# Notebook: a nanobody against a DUF3558 domain-containing protein

## The target and its site

The target was a DUF3558 domain-containing protein from Nakamurella; the sequence used may be one domain of it. The binder was a nanobody, a single antibody domain that reaches its target mainly through three loops, CDR1 to CDR3. Residues in both chains are numbered sequentially along the sequences shown. Every structure here, and every change in binding, was computed by a model; nothing was measured.

Target sequence: MITAGAATALPATVGAWAGPSSSTGPGTIYTQGNSTVIVSFLAGSSFNGVAANVSEQQTSTAAGICGSTSVASNLTCYLRTADGVLNLSADAGDTPLPQLVNFADELTSTLGTT

The site combined strands and loops. Ile29, Ile38 and Leu42 gave it a greasy strand surface, with Ser40 and Ser89 close by. A loop running from Gly19 to Gly27 was small and polar, rich in serine and glycine. Asp91 and Asp94 made one edge acidic.

Starting binder sequence: QVQLQESGGGLVQPGGSLRLSCAASGSIESFFTVGWYRQDPGKGRELVALITNDDGTYYAGSVKGRFTISRDNAKNTVYLEMSSLKPEDTAVYYCNAKRLTPTFLLLTFWGQGTQVTVSS

Computed backbone of the complex, before any changes:
Amino acid sequence: MITAGAATALPATVGAWAGPSSSTGPGTIYTQGNSTVIVSFLAGSSFNGVAANVSEQQTSTAAGICGSTSVASNLTCYLRTADGVLNLSADAGDTPLPQLVNFADELTSTLGTT
Amino acid sequence: QVQLQESGGGLVQPGGSLRLSCAASGSIESFFTVGWYRQDPGKGRELVALITNDDGTYYAGSVKGRFTISRDNAKNTVYLEMSSLKPEDTAVYYCNAKRLTPTFLLLTFWGQGTQVTVSS
Repeated sequence: MITAGAATALPATVGAWAGPSSSTGPGTIYTQGNSTVIVSFLAGSSFNGVAANVSEQQTSTAAGICGSTSVASNLTCYLRTADGVLNLSADAGDTPLPQLVNFADELTSTLGTT
Repeated sequence: QVQLQESGGGLVQPGGSLRLSCAASGSIESFFTVGWYRQDPGKGRELVALITNDDGTYYAGSVKGRFTISRDNAKNTVYLEMSSLKPEDTAVYYCNAKRLTPTFLLLTFWGQGTQVTVSS
């Protein structure tokens, strides 16, 4: 699982993905080419509680699971951390599931695991 | 449901300028991002520009310095100012808006598109 505290200061880049220099609201935006992923830290959340939202196209990652939800075109990953859950959200129209999975694993490697 | 309506497309000569508009049926301040994609027939959509709810911007390298994205919250409208247009900018341009639910699921809305054609 991802190290406690690692998700509180998300990196400016994740592999080839670049964060915009600013964002407001509940998440941090990363872009690569045509793809956009929004990362939110759910402090204290239970992985098993939120992972049930992934209903189809379930794909395991190093720290969690990705797939589609009940919301049309939504792709989501949930990554286990020692202090909560990272939520990665994307739209299938601009971000294919394989690219979201790759981002999830690159983010996990960048933040570190215990 | 949010509806997005693009306008401002048309035929223009190389080197010319156009302004695209994307009018939303609801408040654009509620969107996490609003942006423009473009697409040639038979190809995937290319992200052109996006603006965040705190006025952060991103531009594709192919348009940086020539295109400017902005928004007018009072009119619930996002603009793409295009200058120094080239034939390779010819495409259907789509407005895209993204909102996070309180449970952090992404809701995405697309417009119907507006054609931009750059030719002599």

In the starting model, the binder's Phe32 (CDR1) lay against the target's Pro26, Gly27, Ile29 and Ile38. Asp54 (CDR2) hydrogen-bonded to Ser22. From CDR3, Phe104 covered Ser40 and Leu42, Leu105 met Thr69 and Val71, and Leu106 reached Ile38 and Ala90. Lys98 formed a salt bridge with Asp94, and Thr108 hydrogen-bonded to Asp91.

Each round tested one mutation on the parent sequence, meaning the best design so far.

## Round 1: leucine 100 to aspartate

With leucine 100 to aspartate, binding was predicted to weaken severely. The parent sequence stayed as it was. Leu100, in CDR3, had made light contact with the target's Pro26, Ile38, Ser40 and Ser89. With Asp100, the model found no placement it could trust, so no new contacts can be read. A likely reason is that a charged side chain fits poorly beside Pro26 and Ile38.

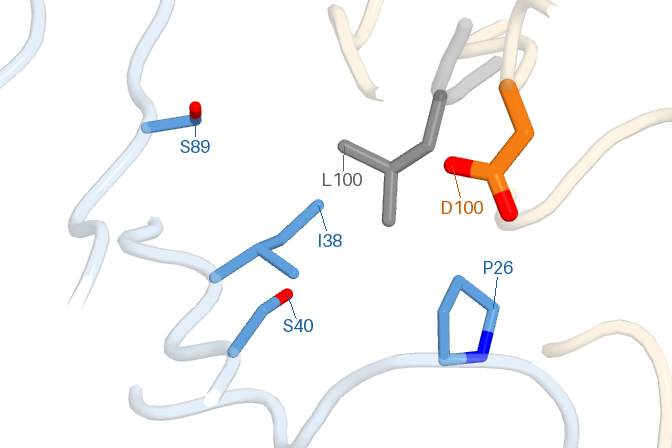
Leucine 100 to aspartate, with the variant laid onto the earlier design's pose: old side chain gray, new one orange, and the target's Pro26, Ile38, Ser40 and Ser89 blue. The close-ups each come from a single predicted structure, whose polar contacts are dashed; the discussion ignores those that don't recur across predictions.

## Round 2: leucine 50 to phenylalanine

Binding was evaluated for leucine 50 to phenylalanine, which was predicted to help, and Phe50 was carried forward. Leu50, at the start of CDR2, had only grazed the target's Thr31 and Thr36. Phe50 settled against Ile29 and Thr31. The larger aromatic surface probably suited this partly greasy patch. Elsewhere, Asp54 lost its packing on Ser22, and the backbone hydrogen bond to Ser89 passed from Phe104 to Leu106.

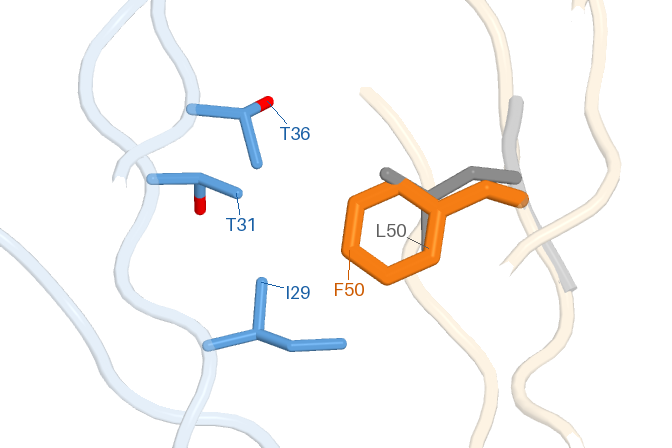
Leucine 50 to phenylalanine, shown with the target's Ile29, Thr31 and Thr36.

## Round 3: asparagine 53 to glutamine

The binder carrying asparagine 53 to glutamine was predicted to match the parent sequence in binding the target, so the mutation was not kept. Asn53 sat in CDR2 near the target's Pro26 and touched it only lightly. Gln53, one carbon longer and still uncharged, did the same. With so little contact before or after, an even result was unsurprising.

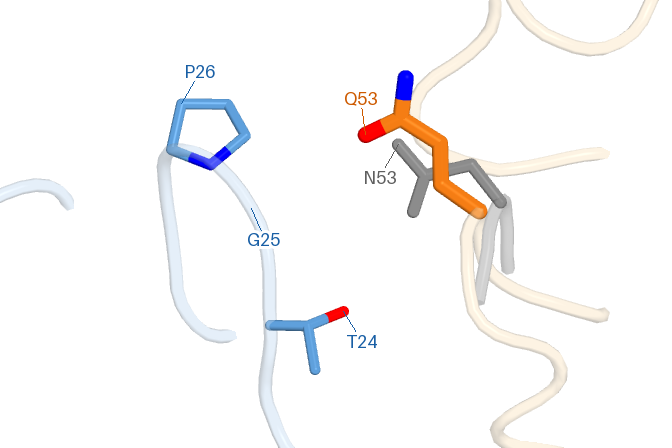
Asparagine 53 to glutamine, shown with the target's Thr24, Gly25 and Pro26.

## Round 4: threonine 108 to serine

With threonine 108 to serine, binding was predicted to improve, and Ser108 joined the parent sequence. Thr108, late in CDR3, had hydrogen-bonded to the target's Asp91 and packed against it. Ser108 did both as well, keeping the hydroxyl while dropping a methyl group. The smaller side chain may have let the loops settle more closely: Phe50 now met Pro20, Asp54 met Ser23, and Leu105 met Thr76.

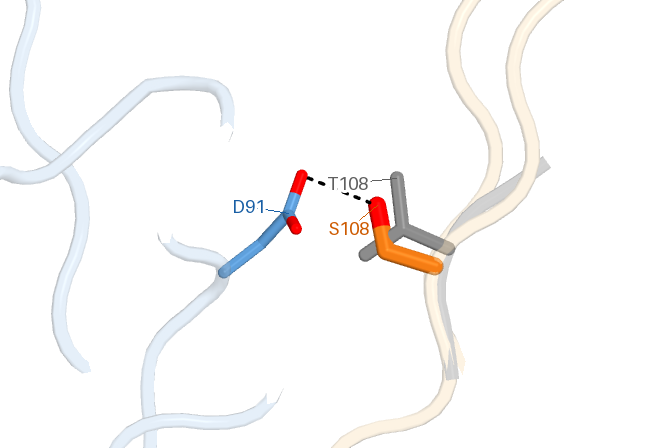
Threonine 108 to serine, shown with the target's Asp91.

## Round 5: aspartate 54 to glycine

Binding was evaluated for aspartate 54 to glycine, which was predicted neither to help nor to hurt, and Asp54 was retained. In this parent sequence, Asp54 packed on the target's Ser23 and Thr24. Gly54 has no side chain to do so, but its backbone hydrogen-bonded to Ser22, and neighboring Gly56 made a backbone bond to the same serine. Thr52 also gained contact with Ile29, while Phe32 lost Pro26. These exchanges may have roughly balanced.

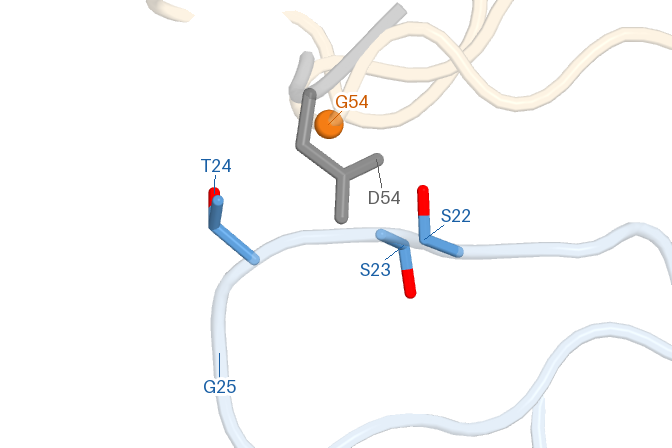
Aspartate 54 to glycine, shown with the target's Ser22, Ser23, Thr24 and Gly25.

## Round 6: serine 108 to aspartate

The binder carrying serine 108 to aspartate was predicted to fall far below the parent sequence in binding the target, and Ser108 stayed. Ser108 had hydrogen-bonded to the target's Asp91. Asp108 bonded to Asn74 instead and left two negative charges close together, a probable source of repulsion. The whole pose shifted. Arg45 gained a salt bridge with Asp91, but Tyr37 lost its contacts with Asp94, and Leu47 lost its backbone hydrogen bond to Asn34.

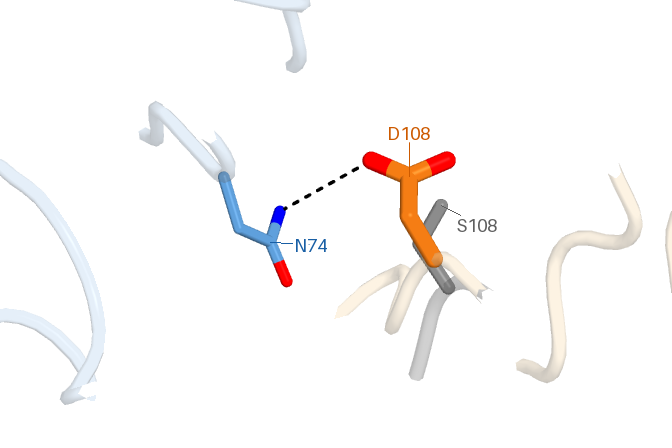
Serine 108 to aspartate, with the old binder laid onto the new pose, shown with the target's Asn74.

## Round 7: serine 108 to methionine

With serine 108 to methionine, binding was predicted to weaken greatly, and the parent sequence was unchanged. Met108 still packed against the target's Asp91, but it could not replace the serine's hydrogen bond. Trp110 also lost its hydrogen bond to Asp91, and the backbone of Phe104 lost its bond to Asn87. A long, nonpolar side chain was probably a poor partner for an acidic residue.

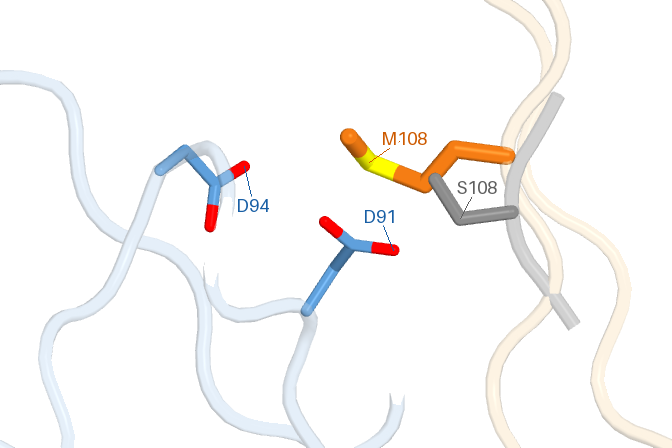
Serine 108 to methionine, shown with the target's Asp91 and Asp94.

## Round 8: serine 108 to arginine

Binding was evaluated for serine 108 to arginine, which was predicted to hurt badly, so Ser108 remained. Opposite charge might suggest a good match between Arg108 and the target's Asp91, yet the model gave no dependable placement for this variant. Arginine is much larger than serine, and its bulk may have outweighed any attraction. Without a reliable pose, that remains a guess.

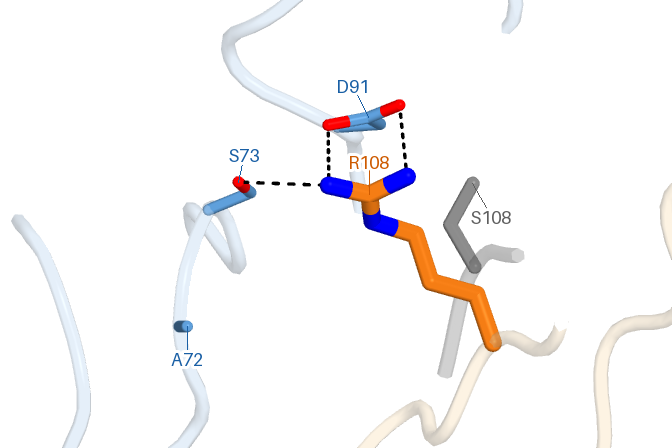
Serine 108 to arginine, shown with the target's Ala72, Ser73 and Asp91.

## Round 9: tyrosine 58 to asparagine

The binder carrying tyrosine 58 to asparagine was predicted to match the parent sequence in binding the target, and Tyr58 was kept. Tyr58, at the end of CDR2, had brushed the target's Thr31 and Gly33. Asn58 kept only a faint touch on Thr31. Phe50 lost its contact with Pro20, and Asp54 lost Ser23, yet the prediction did not drop. Perhaps little depended on the tyrosine ring in this pose.

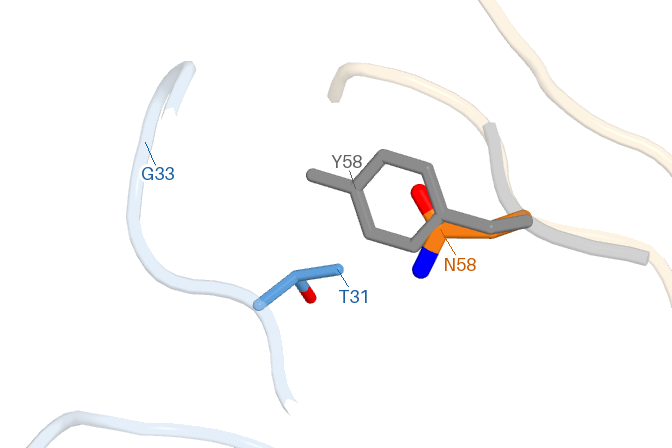
Tyrosine 58 to asparagine, shown with the target's Thr31 and Gly33.

## Round 10: asparagine 53 to glutamine, on the newer parent

With asparagine 53 to glutamine, now tested alongside Ser108, binding was predicted to improve, and Gln53 was carried forward. Asn53 had no steady contact with the target in this parent sequence, and Gln53 only brushed Gly25. Trp110, far along the binder chain, gained packing on Asp94. These contacts are too slight to explain the gain, or why the same mutation had made no difference in Round 3.

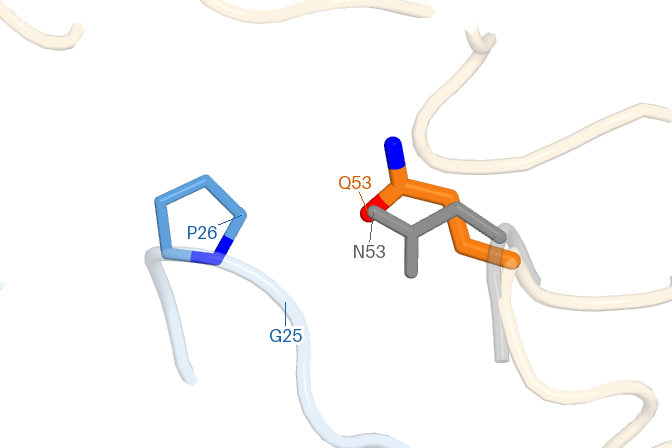
Asparagine 53 to glutamine in the newer parent sequence, shown with the target's Gly25 and Pro26.

## Round 11: threonine 33 to serine

Binding was evaluated for threonine 33 to serine, which was predicted to hurt severely, and Thr33 stayed. The mutation removes one methyl group in CDR1, and both side chains touched the target's Ile29 only lightly. The visible losses were in the neighbors: Phe32 left Gly25, while Phe50 and Thr52 both left Pro20. Thr33 may help hold these loops in place, but its own contacts do not account for so large a drop.

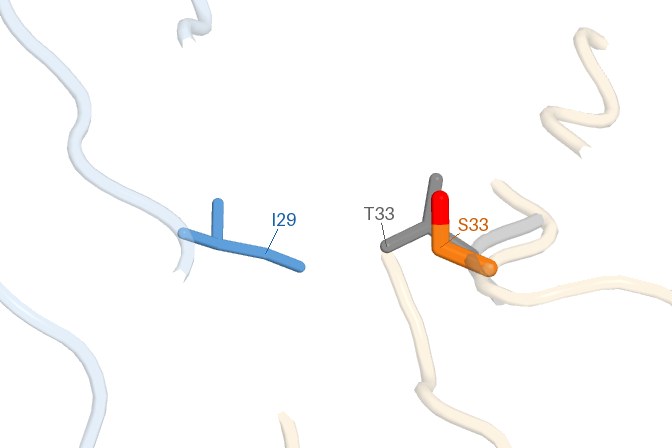
Threonine 33 to serine, shown with the target's Ile29.

## Round 12: phenylalanine 50 to lysine

The binder carrying phenylalanine 50 to lysine was predicted to fall far short of the parent sequence in binding the target, and Phe50 was retained. Its ring had rested on the target's Pro20 and Ile29. For Lys50 the model offered no pose worth reading. Placing a positive charge where an aromatic ring had met nonpolar side chains is the likeliest problem.

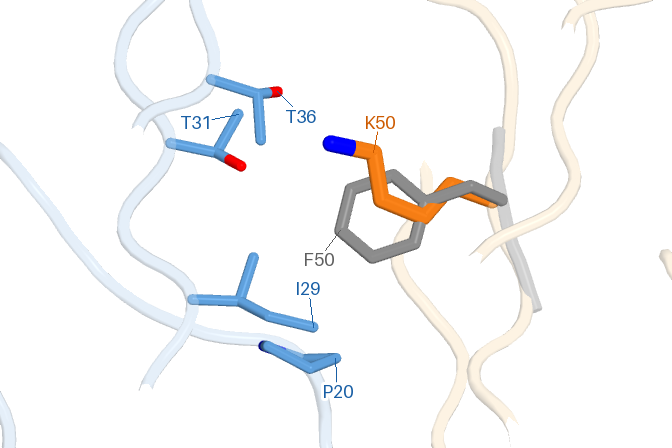
Phenylalanine 50 to lysine, with the variant laid onto the earlier design's pose, shown with the target's Pro20, Ile29, Thr31 and Thr36.

## Round 13: phenylalanine 104 to histidine

With phenylalanine 104 to histidine, binding was predicted to weaken, and the parent sequence stood. Phe104, in CDR3, had packed on the target's Ser40 and Leu42, with a backbone hydrogen bond to Asn87. His104 kept all of these and added a hydrogen bond to Ser40. The extra bond did not rescue the prediction, perhaps because histidine's more polar ring is less at home against Leu42.

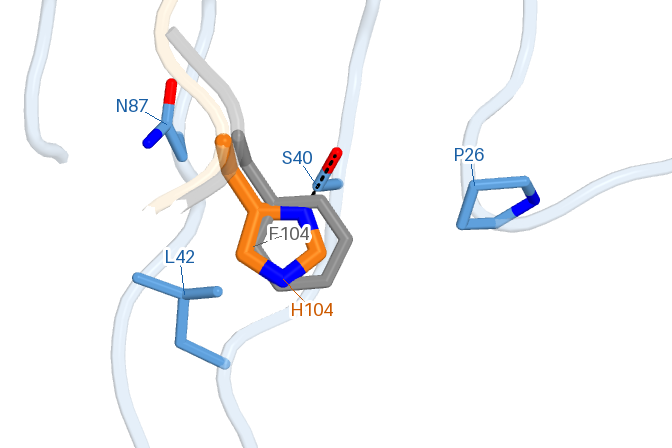
Phenylalanine 104 to histidine, shown with the target's Pro26, Ser40, Leu42 and Asn87.

## Round 14: phenylalanine 104 to glycine

Binding was evaluated for phenylalanine 104 to glycine, which was predicted to hurt greatly, so Phe104 remained. Gly104 held backbone hydrogen bonds to the target's Asn87 and Ser89, but all side-chain packing on Ser40 and Leu42 disappeared. Thr52 and Asp54 also lost their hydrogen bonds to Ser22. The missing aromatic surface was probably the main cost.

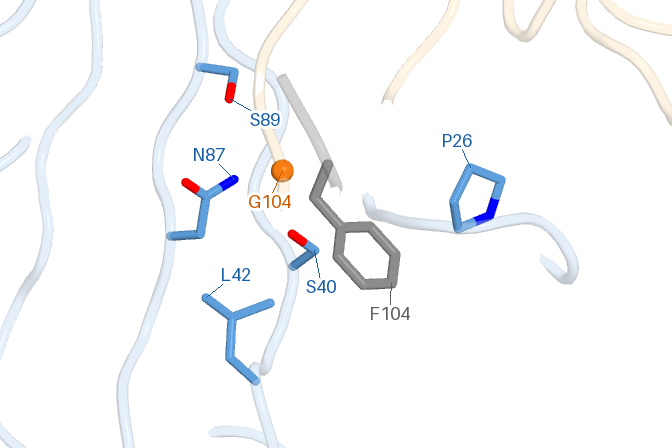
Phenylalanine 104 to glycine, shown with the target's Pro26, Ser40, Leu42, Asn87 and Ser89.

## Round 15: aspartate 54 to asparagine

The binder carrying aspartate 54 to asparagine was predicted to underperform the parent sequence in binding the target, and Asp54 was kept. Here Asp54 hydrogen-bonded to the target's Ser22 and packed on Ser22, Ser23 and Thr24. Asn54 bonded to the backbone of Ser23 instead. Phe50 and Thr52 lost Pro20, and Thr52 also lost its bond to Ser22. Since glycine had broken even here in an earlier parent sequence, the contacts do not settle the cause.

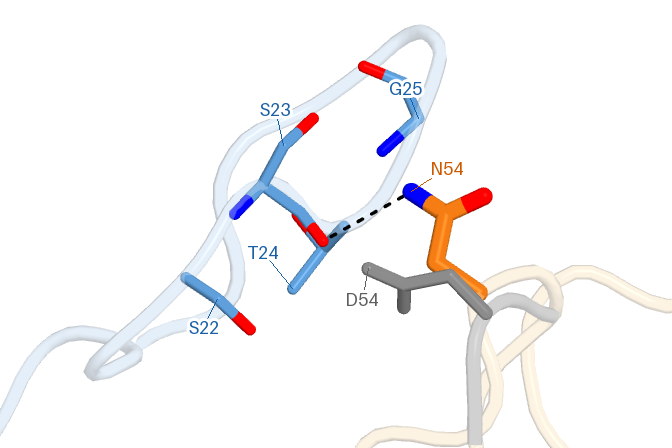
Aspartate 54 to asparagine, shown with the target's Ser22, Ser23, Thr24 and Gly25.

## Round 16: glutamine 53 to phenylalanine

With glutamine 53 to phenylalanine, binding was predicted to weaken, and Gln53 stayed. Phe53 packed on the target's Gly25 and Pro26, more contact than glutamine had made. Meanwhile Phe32 lost Gly25, and Phe50 and Thr52 lost Pro20. The bulky ring may have gained its own contacts at its neighbors' expense.

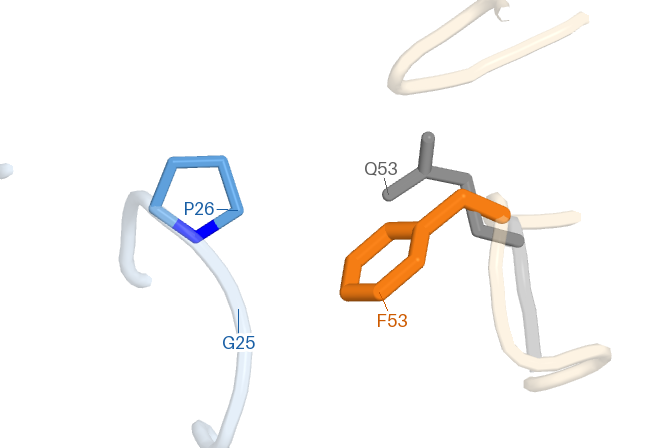
Glutamine 53 to phenylalanine, shown with the target's Gly25 and Pro26.

## Round 17: phenylalanine 32 to aspartate

Binding was evaluated for phenylalanine 32 to aspartate, which was predicted to hurt, and Phe32 was retained. Phe32 had covered the target's Gly25, Pro26, Gly27, Ile29 and Ile38; Asp32 merely grazed the two isoleucines. Thr33 and Thr52 gained contact with Ile29, but Thr52 and Asp54 lost hydrogen bonds to Ser22. A small charged group was probably a poor replacement for an aromatic ring on this greasy surface.

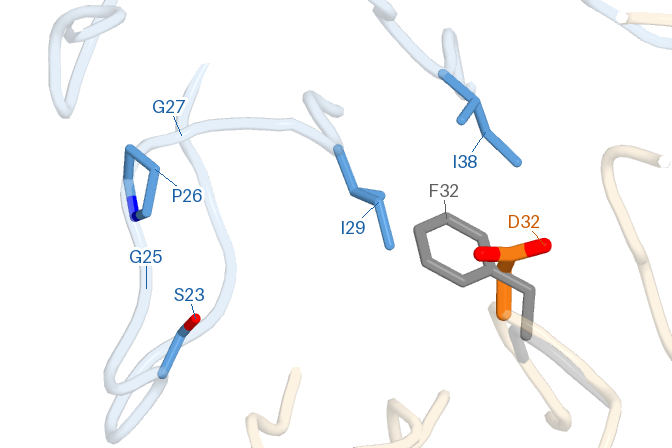
Phenylalanine 32 to aspartate, shown with the target's Ser23, Gly25, Pro26, Gly27, Ile29 and Ile38.

## Round 18: leucine 105 to phenylalanine

The binder carrying leucine 105 to phenylalanine was predicted to match the parent sequence in binding the target, so Leu105 stayed. Leu105 had packed on the target's Thr69, Val71 and Thr76. Phe105 kept the first two and exchanged Thr76 for the target's Asn53. The backbone hydrogen bond to Ser89 moved from Leu106 to Phe104. One nonpolar side chain seems to have served about as well as the other.

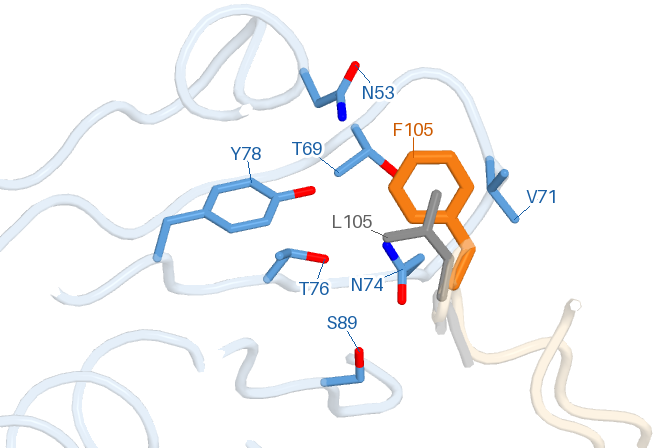
Leucine 105 to phenylalanine, shown with the target's Asn53, Thr69, Val71, Asn74, Thr76, Tyr78 and Ser89.

## The design that stood at the end

The best design was the Round 10 sequence, which carries Phe50, Gln53 and Ser108. It was predicted to bind far better than the starting design, and its modeled interface was confident.

Final binder sequence: QVQLQESGGGLVQPGGSLRLSCAASGSIESFFTVGWYRQDPGKGRELVAFITQDDGTYYAGSVKGRFTISRDNAKNTVYLEMSSLKPEDTAVYYCNAKRLTPTFLLLSFWGQGTQVTVSS

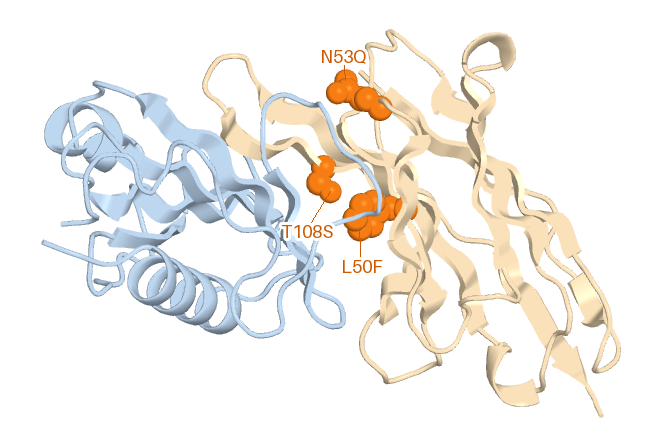
The whole final complex, with the target pale blue, the binder pale orange, and the side chains that differ from the start as orange spheres.

## What this target wants from a binder

The predictions favor aromatic side chains over the greasy strands. Phe32 covers Pro26, Ile29 and Ile38, Phe50 rests on Pro20 and Ile29, and Phe104 covers Leu42. Charge was disfavored at positions 32 and 50, and both histidine and glycine fell short at 104. Position 100 also appears to need a nonpolar residue rather than aspartate, while position 105 accepted either leucine or phenylalanine.

Facing Asp91, position 108 favors a small hydroxyl side chain, with serine ahead of threonine. Aspartate, methionine and arginine were all predicted to be much worse, so opposite charge alone is not enough there. Lys98, never varied, pairs with Asp94 in the final model.

Near the serine-rich loop, the lessons are less certain. Glutamine at 53 helped only in the later parent sequence, and phenylalanine there was unfavorable. Position 54 tolerated glycine in one parent sequence but not asparagine in another, so keeping aspartate is the cautious choice. Thr33 is best left alone, although its contacts do not show why. Tyr58 tolerated asparagine, but only in an earlier parent sequence.

Overall, the predictions favor aromatic cover over the strands, a small hydroxyl beside Asp91, and no charge or extra bulk where the fit is already close.